# Substitutions in a nanobody designed against an RNA-binding S4 domain protein

The target is an RNA-binding S4 domain protein from Acidobacteriota.

Target sequence: MRLDLFLKKVLIIKRRTLSQELIKSGRVFVNGSIAKPGKDIKEGDIIIFPLRKKKLTIKVKQIPKGNVKKGDELNYYEVLKEENIDE

Starting nanobody, numbered sequentially: EVQLVESGGGLVQAGGSLRLSCAASGFTISSYINYWYRQAPGKEREWVAAIFTNGGTTYADSVKGRFTISRDNSKNTVYLQMNSLKPEDTAVYYCNVIRLGSRRSAAQYWGQGTQVTVSS

Here is the predicted structure of the unmutated complex.
Amino acid sequence: MRLDLFLKKVLIIKRRTLSQELIKSGRVFVNGSIAKPGKDIKEGDIIIFPLRKKKLTIKVKQIPKGNVKKGDELNYYEVLKEENIDE
Amino acid sequence: EVQLVESGGGLVQAGGSLRLSCAASGFTISSYINYWYRQAPGKEREWVAAIFTNGGTTYADSVKGRFTISRDNSKNTVYLQMNSLKPEDTAVYYCNVIRLGSRRSAAQYWGQGTQVTVSS
């Protein structure tokens, strides 16, 4: 599944276009590499990205096969850490 | 100039131990999230462990209980203690650091890697 779609599907980012803008900003990393919106995401991948005033590190648990209900999103990823963004 | 240098790799018998070092110069390593990755021949790069800016640690399931990541700020160095090594731990181990700012760019550095070979 594309990274930009994954972030939207698991309810991290509300719209796919916002997900693409975030990824294109050069501040999203997958397994230590700067990511492109079309990066294929698989189970076990580590994604680092800014969201609001935080930087998040998540591990992908599973790829959604359909719509994800609010409250079920943590079936799909684990939040390893949230840290304040350094200004 | 900015550098990350891994060291401490080598050949070791199964069940043995190694300690990898990731020494930083030109920046303060504790301001960055440090990650260890590894890559075996013919495989994709695999995450191993992380130490966050506040000192919190997390590990991949395959290494939990055997590997310990730590940081010594006075030496500007991150360590990966690897115990109970298995042949499947054979890989090039890479140190990576990332710092996210509020501006549009991020700072990232990679080391060159250090080879770990675990023989049966």
């Amino acid at each position: 599944m594309r990274l930009d779609l994954f972030l939207k599907k698991v309810l991290i980012i509300k719209r796919r276009t916002l997900s693409q803008e975030l990824i294109k900003s050069g501040r999203v990393f997958v397994n230590g590499s700067i990511a492109k919106p079309g990066k294929d995401i698989k189970e076990g991948d580590i994604i680092i990205f800014p969201l609001r005033k935080k930087k998040l590190t998540i591990k992908v648990k599973q790829i959604p096969k359909g719509n994800v209900k609010k409250g079920d999103e943590l079936n799909y990823y684990e939040v390893l850490k949230e840290e304040n963004i350094d200004e | 100039e900015v550098q990350l240098v891994e060291s401490g790799g080598g050949l070791v018998q199964a069940g043995g131990s190694l300690r990898l070092s990731c020494a930083a110069s030109g920046f303060t390593i504790s301001s960055y999230i440090n990650y260890w990755y590894r890559q075996a021949p013919g495989k994709e790069r695999e995450w191993v462990a992380a130490i966050f800016t506040n000192g919190g640690t997390t590990y991949a399931d395959s290494v939990k209980g055997r590997f310990t990541i730590s940081r010594d700020n006075s030496k500007n160095t991150v360590y990966l203690q690897m115990n109970s090594l298995k042949p499947e731990d054979t890989a090039v181990y890479y140190c990576n650091v990332i710092r996210l700012g509020s501006r549009r760019s991020a700072a990232q550095y990679w080391g060159q890697g250090t080879q770990v070979t675990v023989s049966s």

All structures and effects described here are computed predictions, with no experimental test behind them.

## F52L + L100M

Phe52 in CDR2 and Leu100 in CDR3 have no assignable contacts, because the starting nanobody cannot be placed reliably on the target. The variant ranks worse and is set aside. Its placement is equally uncertain, so contacts offer no explanation.

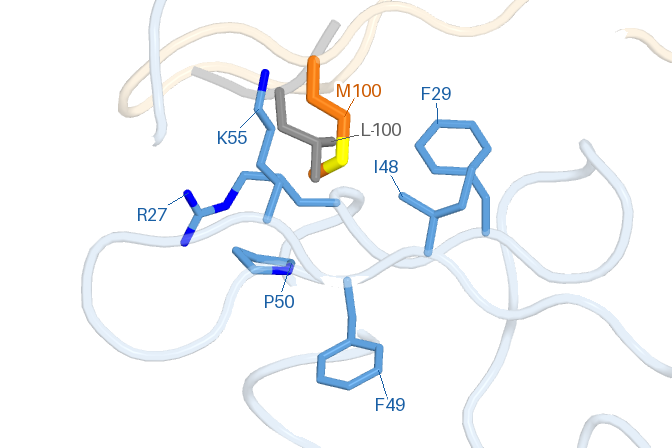
L100M near target Phe29, Ile48 and Pro50, with the old side chain in gray, the new one in orange and target residues in blue. The close-ups each come from a single predicted structure, whose polar contacts are dashed; the discussion ignores those that don't recur across predictions.

## L100Y + R103Y

Tyrosines replace Leu100 and Arg103, two CDR3 residues without established partners. The pair is predicted to be deleterious. The binding mode remains unresolved, and the starting sequence stays the working design.

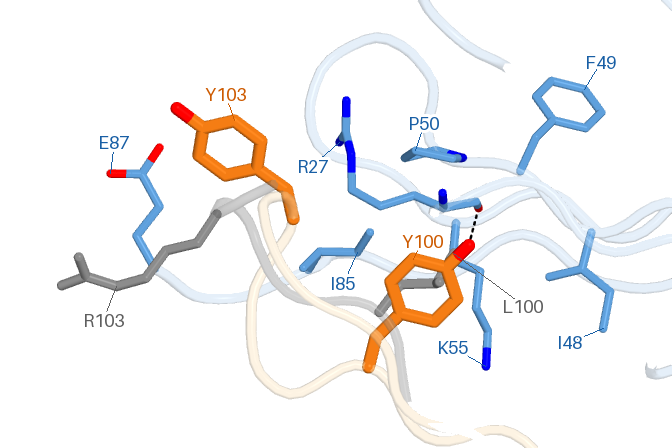
L100Y + R103Y with target Arg27, Pro50, Ile85 and Glu87.

## Q108A

Gln108 in CDR3 likewise has no defined contacts. Shortening it to alanine gives a predicted gain and is carried forward. The nanobody now settles into a defined position, with Ala108 against target Phe29. A small nonpolar group may fit this aromatic surface better than a long polar one.

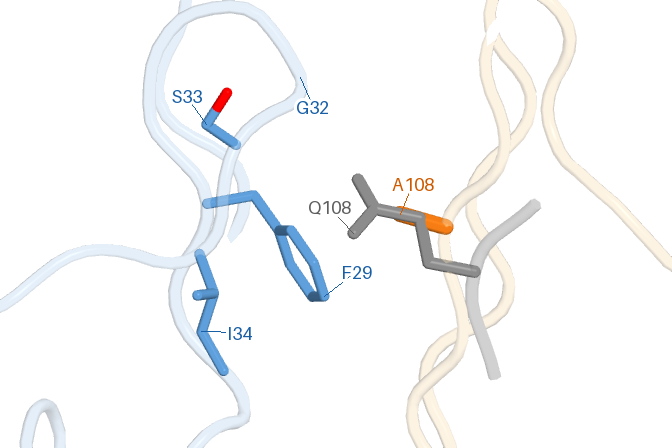
Q108A beside target Phe29 and Gly32.

## F52P + A108V

The nanobody's Phe52 lies against target Thr57, Leu80, Lys81 and Glu83, and Ala108 against Phe29. The substitutions are predicted to destabilize the complex severely and are discarded. The model loses its defined orientation. Proline removes a broad aromatic contact and restricts the backbone, a plausible cause, although valine may contribute.

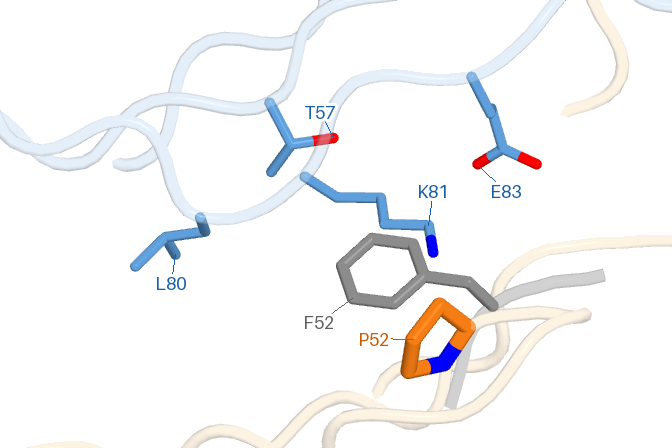
F52P with target Thr57, Leu80, Lys81 and Glu83.

## I33G + Y35S

In CDR1, Ile33 touches target Lys55, while Tyr35 packs against Ile48 and Thr57 and hydrogen-bonds to the latter. The variant is expected to be a much weaker binder and is dropped. No reliable complex emerges, probably because truncating both side chains strips away packing against the target's strands.

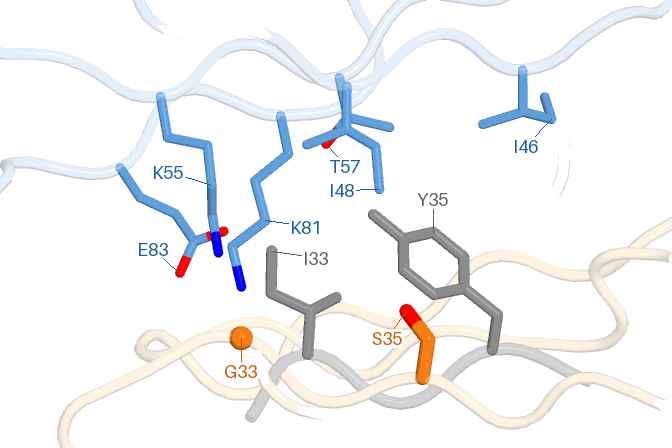
I33G + Y35S opposite target Ile48, Lys55 and Thr57.

## G56Y

Gly56 in CDR2 makes no consistent contact with the target. Tyrosine here is predicted to be neutral and is not adopted. Its ring rests on target Lys81, suggesting that the position has room for bulk but gains little from it.

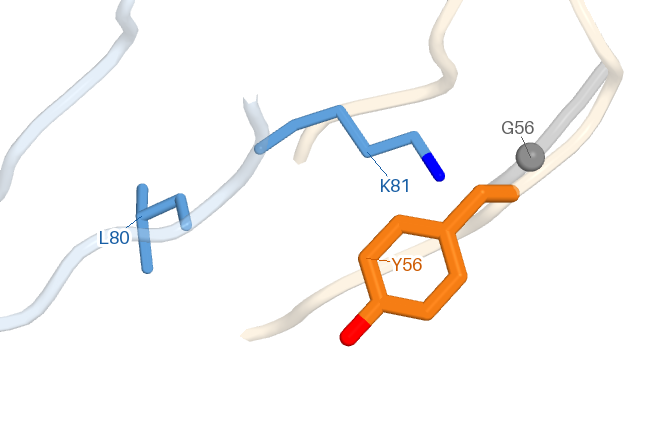
G56Y beside target Leu80 and Lys81.

## G56S

The same unengaged glycine becomes serine. The ranking hardly moves, and the working design keeps Gly56. Ser56 hydrogen-bonds to target Lys81, but such a bond may do little more than replace one to water.

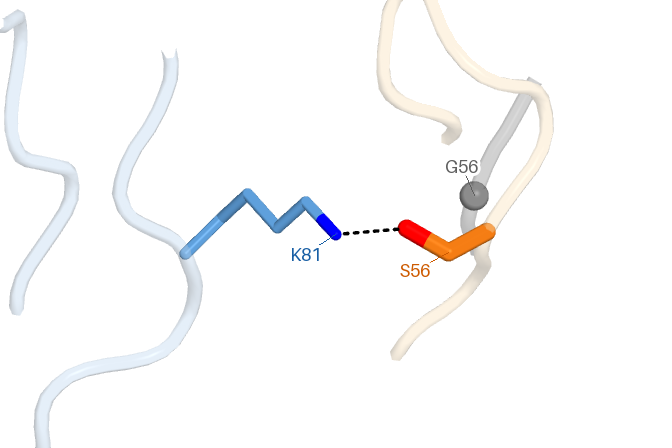
G56S beside target Lys81.

## I98R

Ile98 in CDR3 contacts target Phe29, Gly32 and Ile48. Arginine brings a large predicted loss and is rejected. The nanobody no longer docks consistently, likely because a long, charged side chain is poorly accommodated in this hydrophobic patch.

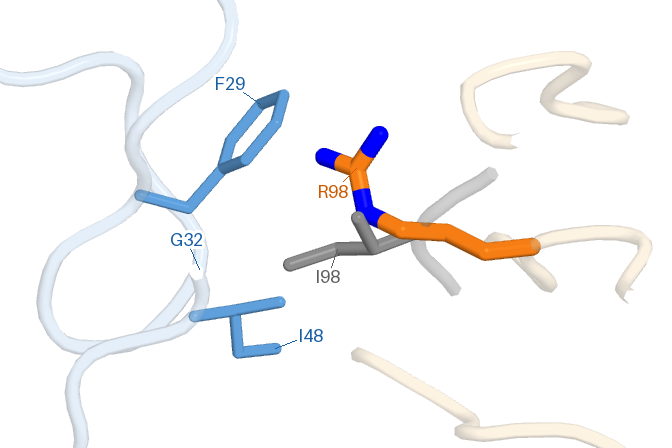
I98R with target Phe29, Gly32 and Ile48.

## N54D + L100V

Asn54 in CDR2 only grazes target Lys81 and Glu83, whereas Leu100 packs against Arg27, Phe29, Ile48, Phe49 and Lys55. The pair is predicted to stabilize the complex and joins the working design. Asp54 forms a salt bridge with Lys81, though it also lies near the negatively charged Glu83. Val100 sits on Phe29 and Pro50. The charge pairing, the more compact hydrophobic side chain or both could account for the gain.

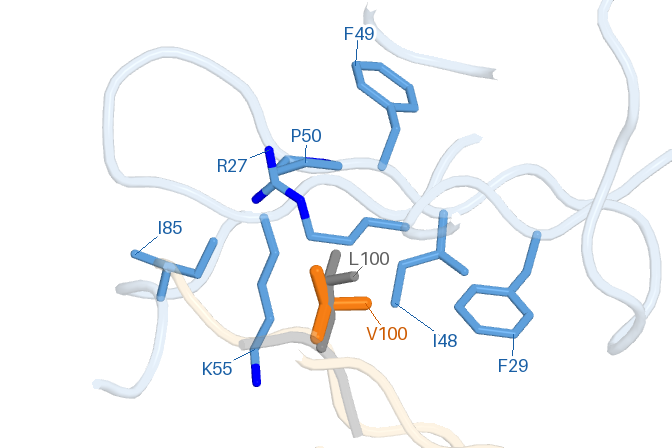
L100V with target Phe29, Ile48, Phe49 and Pro50.

## D54F

Asp54 pairs with target Lys81 and lies close to Glu83. With phenylalanine in its place, the design ranks far worse, so aspartate stays. The docking becomes uncertain. Losing the salt bridge and setting a bulky nonpolar ring beside two charged residues are both likely costs.

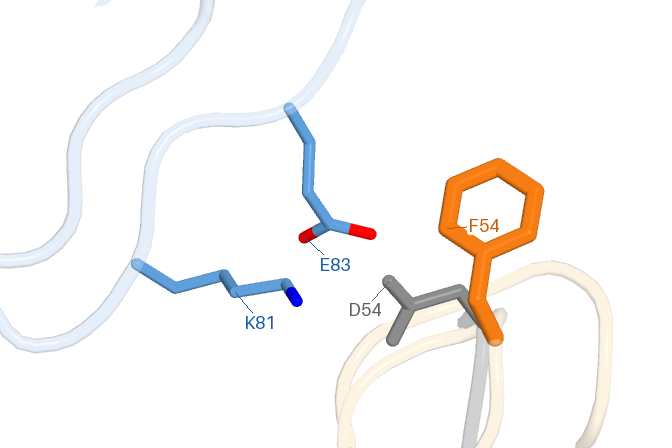
D54F laid onto the earlier design's pose, with target Lys81 and Glu83.

## A106T + A108V

In CDR3, Ala106 touches target Arg27 and Phe29, and Ala108 touches Phe29. Enlarging both is predicted to be neutral, and the alanines are retained. Thr106 and Val108 keep the same partners, while the nanobody's Arg103 reaches target Ser25. Valine is thus tolerated here, which points toward proline as the problem in F52P + A108V.

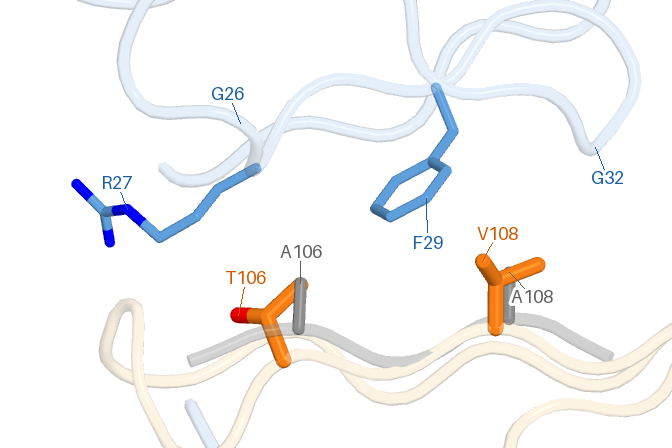
A106T + A108V beside target Arg27 and Phe29.

## G101V + A108V

Gly101 in CDR3 hydrogen-bonds through its backbone to target Arg27, and Ala108 rests on Phe29. The variant is expected to bind far more weakly and is abandoned. It has no dependable binding mode. Since Val108 is tolerated alongside Thr106, Val101 is the likelier cause, perhaps because branching next to the backbone distorts the loop.

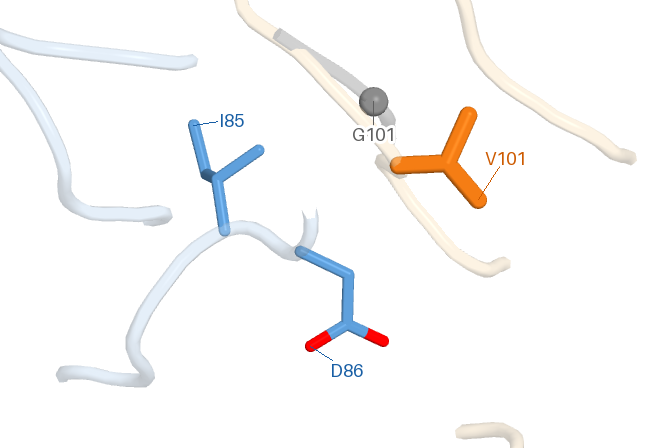
G101V near target Ile85 and Asp86.

## I33P + G56S

The nanobody's Ile33 now contacts target Lys55 and Glu83, while Gly56 remains unengaged. The combination is predicted to be beneficial and is carried forward. Pro33 keeps both contacts, and Ser56 hydrogen-bonds to Lys81. Elsewhere, Tyr32 meets target Asp86, Arg45 hydrogen-bonds to target Ser33, and Asp61 forms a salt bridge with target Lys59. The close approach of Asp54 to target Glu83 is also relieved. Because G56S alone is neutral, proline probably matters more, possibly by stiffening CDR1 in a favorable shape.

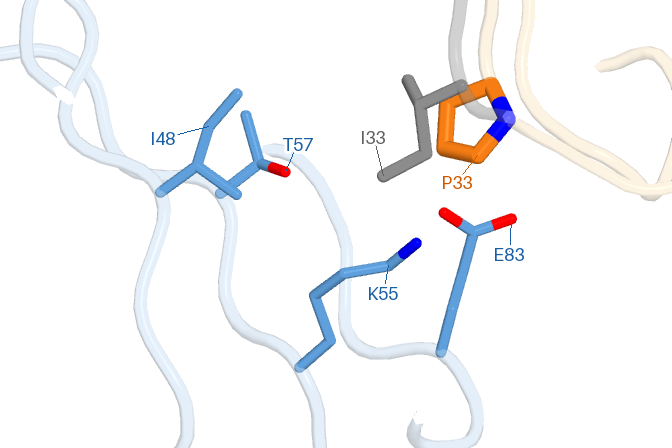
I33P with target Lys55, Thr57 and Glu83.

## F52Y

Phe52 spans target Thr57, Leu80, Lys81 and Glu83. Adding a hydroxyl leaves the predicted stability about the same, and phenylalanine is kept. Tyr52 contacts only Lys81 and Glu83, so either aromatic ring appears adequate.

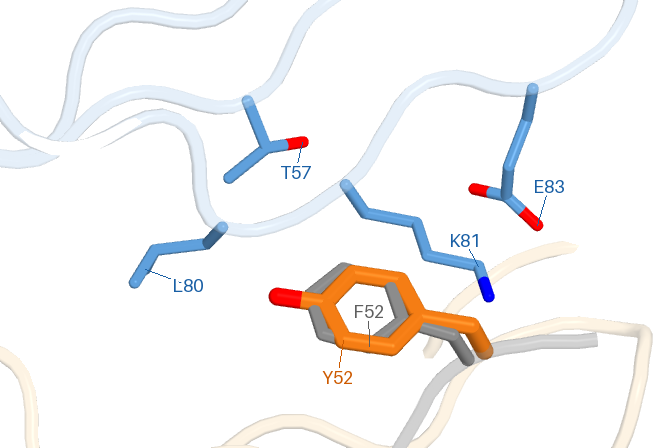
F52Y with target Thr57, Leu80, Lys81 and Glu83.

## P33I + D54N

These substitutions restore two starting residues, replacing Pro33, which touches target Lys55 and Glu83, and Asp54, which pairs with Lys81. The result is a large predicted loss, and neither is kept. Ile33 reaches only Lys55, and Asn54 merely brushes Lys81 and Glu83. The nanobody's Ser102 gains target Ile85, but its Tyr32, Tyr37 and Asp61 lose target Asp86, Gly32 and Lys59, respectively. This supports a role for the proline, the salt bridge or both, without separating them.

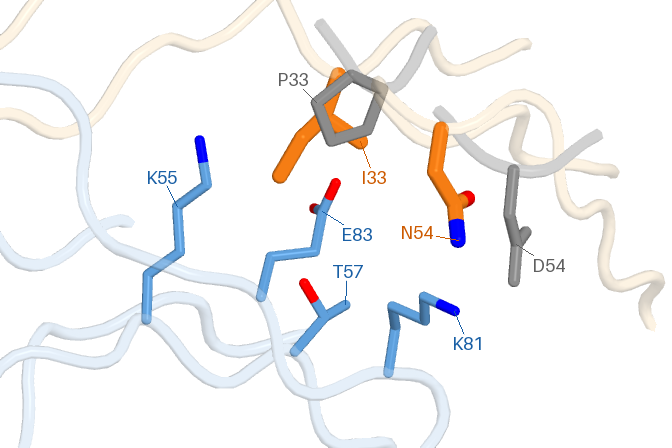
P33I + D54N opposite target Lys55, Lys81 and Glu83.

## A106G

Ala106 packs against target Arg27 and Phe29. Removing its methyl group is expected to give a stronger binder, and glycine enters the working design. Gly106 forms a backbone-to-backbone hydrogen bond with target Gly26, and Val100 and Ser102 both reach target Ile85. In exchange, Pro33 leaves target Glu83, and hydrogen bonds from Tyr35 to target Thr57 and from Gly101 to target Arg27 disappear. Glycine may let CDR3 adopt a better-fitting backbone conformation.

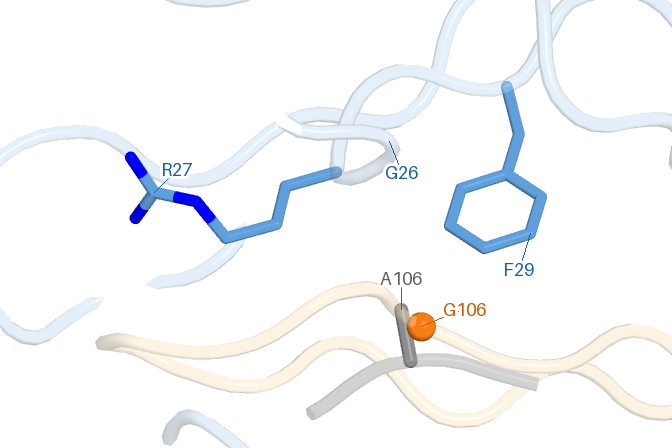
A106G beside target Gly26, Arg27 and Phe29.

## G101R + S105R

In CDR3, Gly101 now only skims target Arg27, Pro50, Ile85 and Glu87, while Ser105 hydrogen-bonds to the backbone of Gly26. The double arginine variant ranks better and becomes the working design. Arg101 packs against target Glu87, and Arg105 against Gly26 and Ile34. Val100 gains target Phe49 as Ser102 loses Ile85. The long side chains may help by covering more surface. Arg101 also suits the target's acidic tail, although no salt bridge is modelled and its separate contribution is unknown.

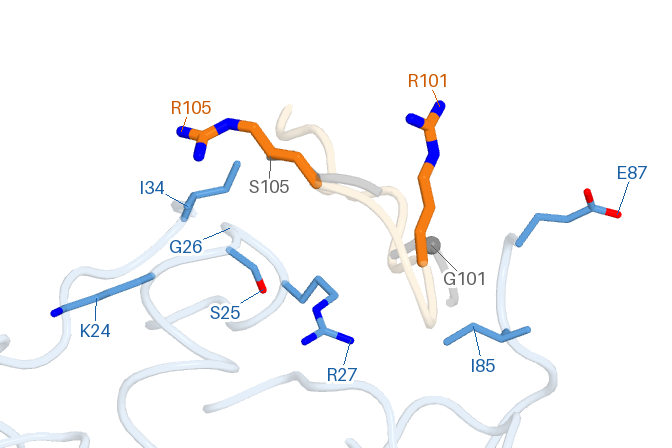
G101R + S105R with target Gly26, Ile34 and Glu87.

## T58W

Thr58 in CDR2 rests on target Leu80. Tryptophan produces no clear predicted change and is not adopted. Trp58 covers target Glu78 and Leu80 and hydrogen-bonds to the Leu80 backbone. Pro33 and Phe52 regain target Glu83 and Leu80, respectively, but Ser56 loses its bond to Lys81. The added contacts apparently bring no net advantage.

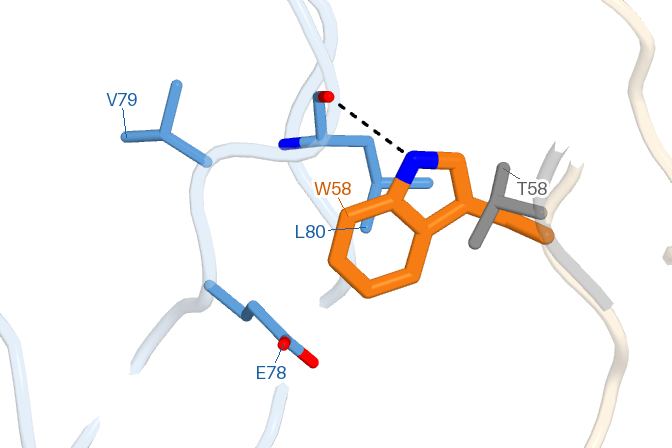
T58W beside target Glu78, Val79 and Leu80.

## Final design

The best design combines I33P, N54D, G56S, L100V, G101R, S105R, A106G and Q108A. It ranks far better than the start, and its interface is predicted with confidence.

Final sequence: EVQLVESGGGLVQAGGSLRLSCAASGFTISSYPNYWYRQAPGKEREWVAAIFTDGSTTYADSVKGRFTISRDNSKNTVYLQMNSLKPEDTAVYYCNVIRVRSRRRGAAYWGQGTQVTVSS

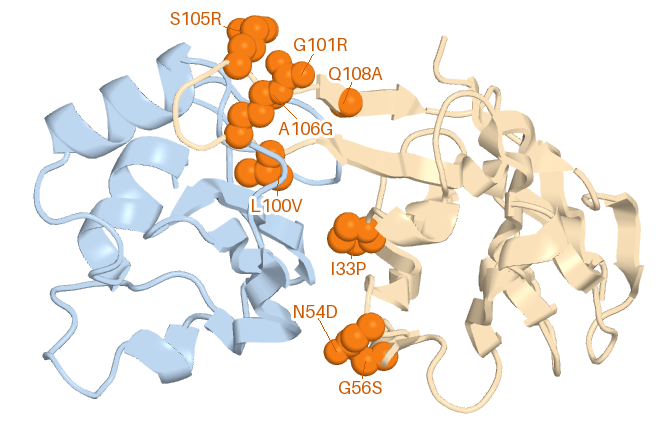
The final complex, with the target in pale blue, the nanobody in pale orange and side chains that differ from the start as orange spheres.

## What the predictions favor against this target

The target's hydrophobic surface around Phe29, Ile48, Phe49 and Pro50 favors nonpolar partners. The nanobody supplies Ile98, Val100 and Ala108, with Tyr35 also resting on Ile48. Along the strands bearing target Thr57, Lys81 and Glu83, the predictions favor an aromatic residue at nanobody position 52 and aspartate at 54 to pair with Lys81. Proline at 33 is favored beside target Lys55.

At the target's loops, the preferred CDR3 has glycine at 106, bonding to the Gly26 backbone, and arginines at 101 and 105, tried only together, reaching Glu87 and Ile34. Framework residues complete the interface: Tyr37 and Trp110 meet target Asn31 and Gly32, Trp47 meets Ile46, Lys59 and Leu80, and Asp61 pairs with Lys59.

The models argue against arginine at nanobody position 98, phenylalanine at 54 and joint truncation of 33 and 35. Proline at 52 and valine at 101 are also suspect, though neither is tried alone. Extra bulk at 56 or 58 is tolerated but offers no predicted benefit.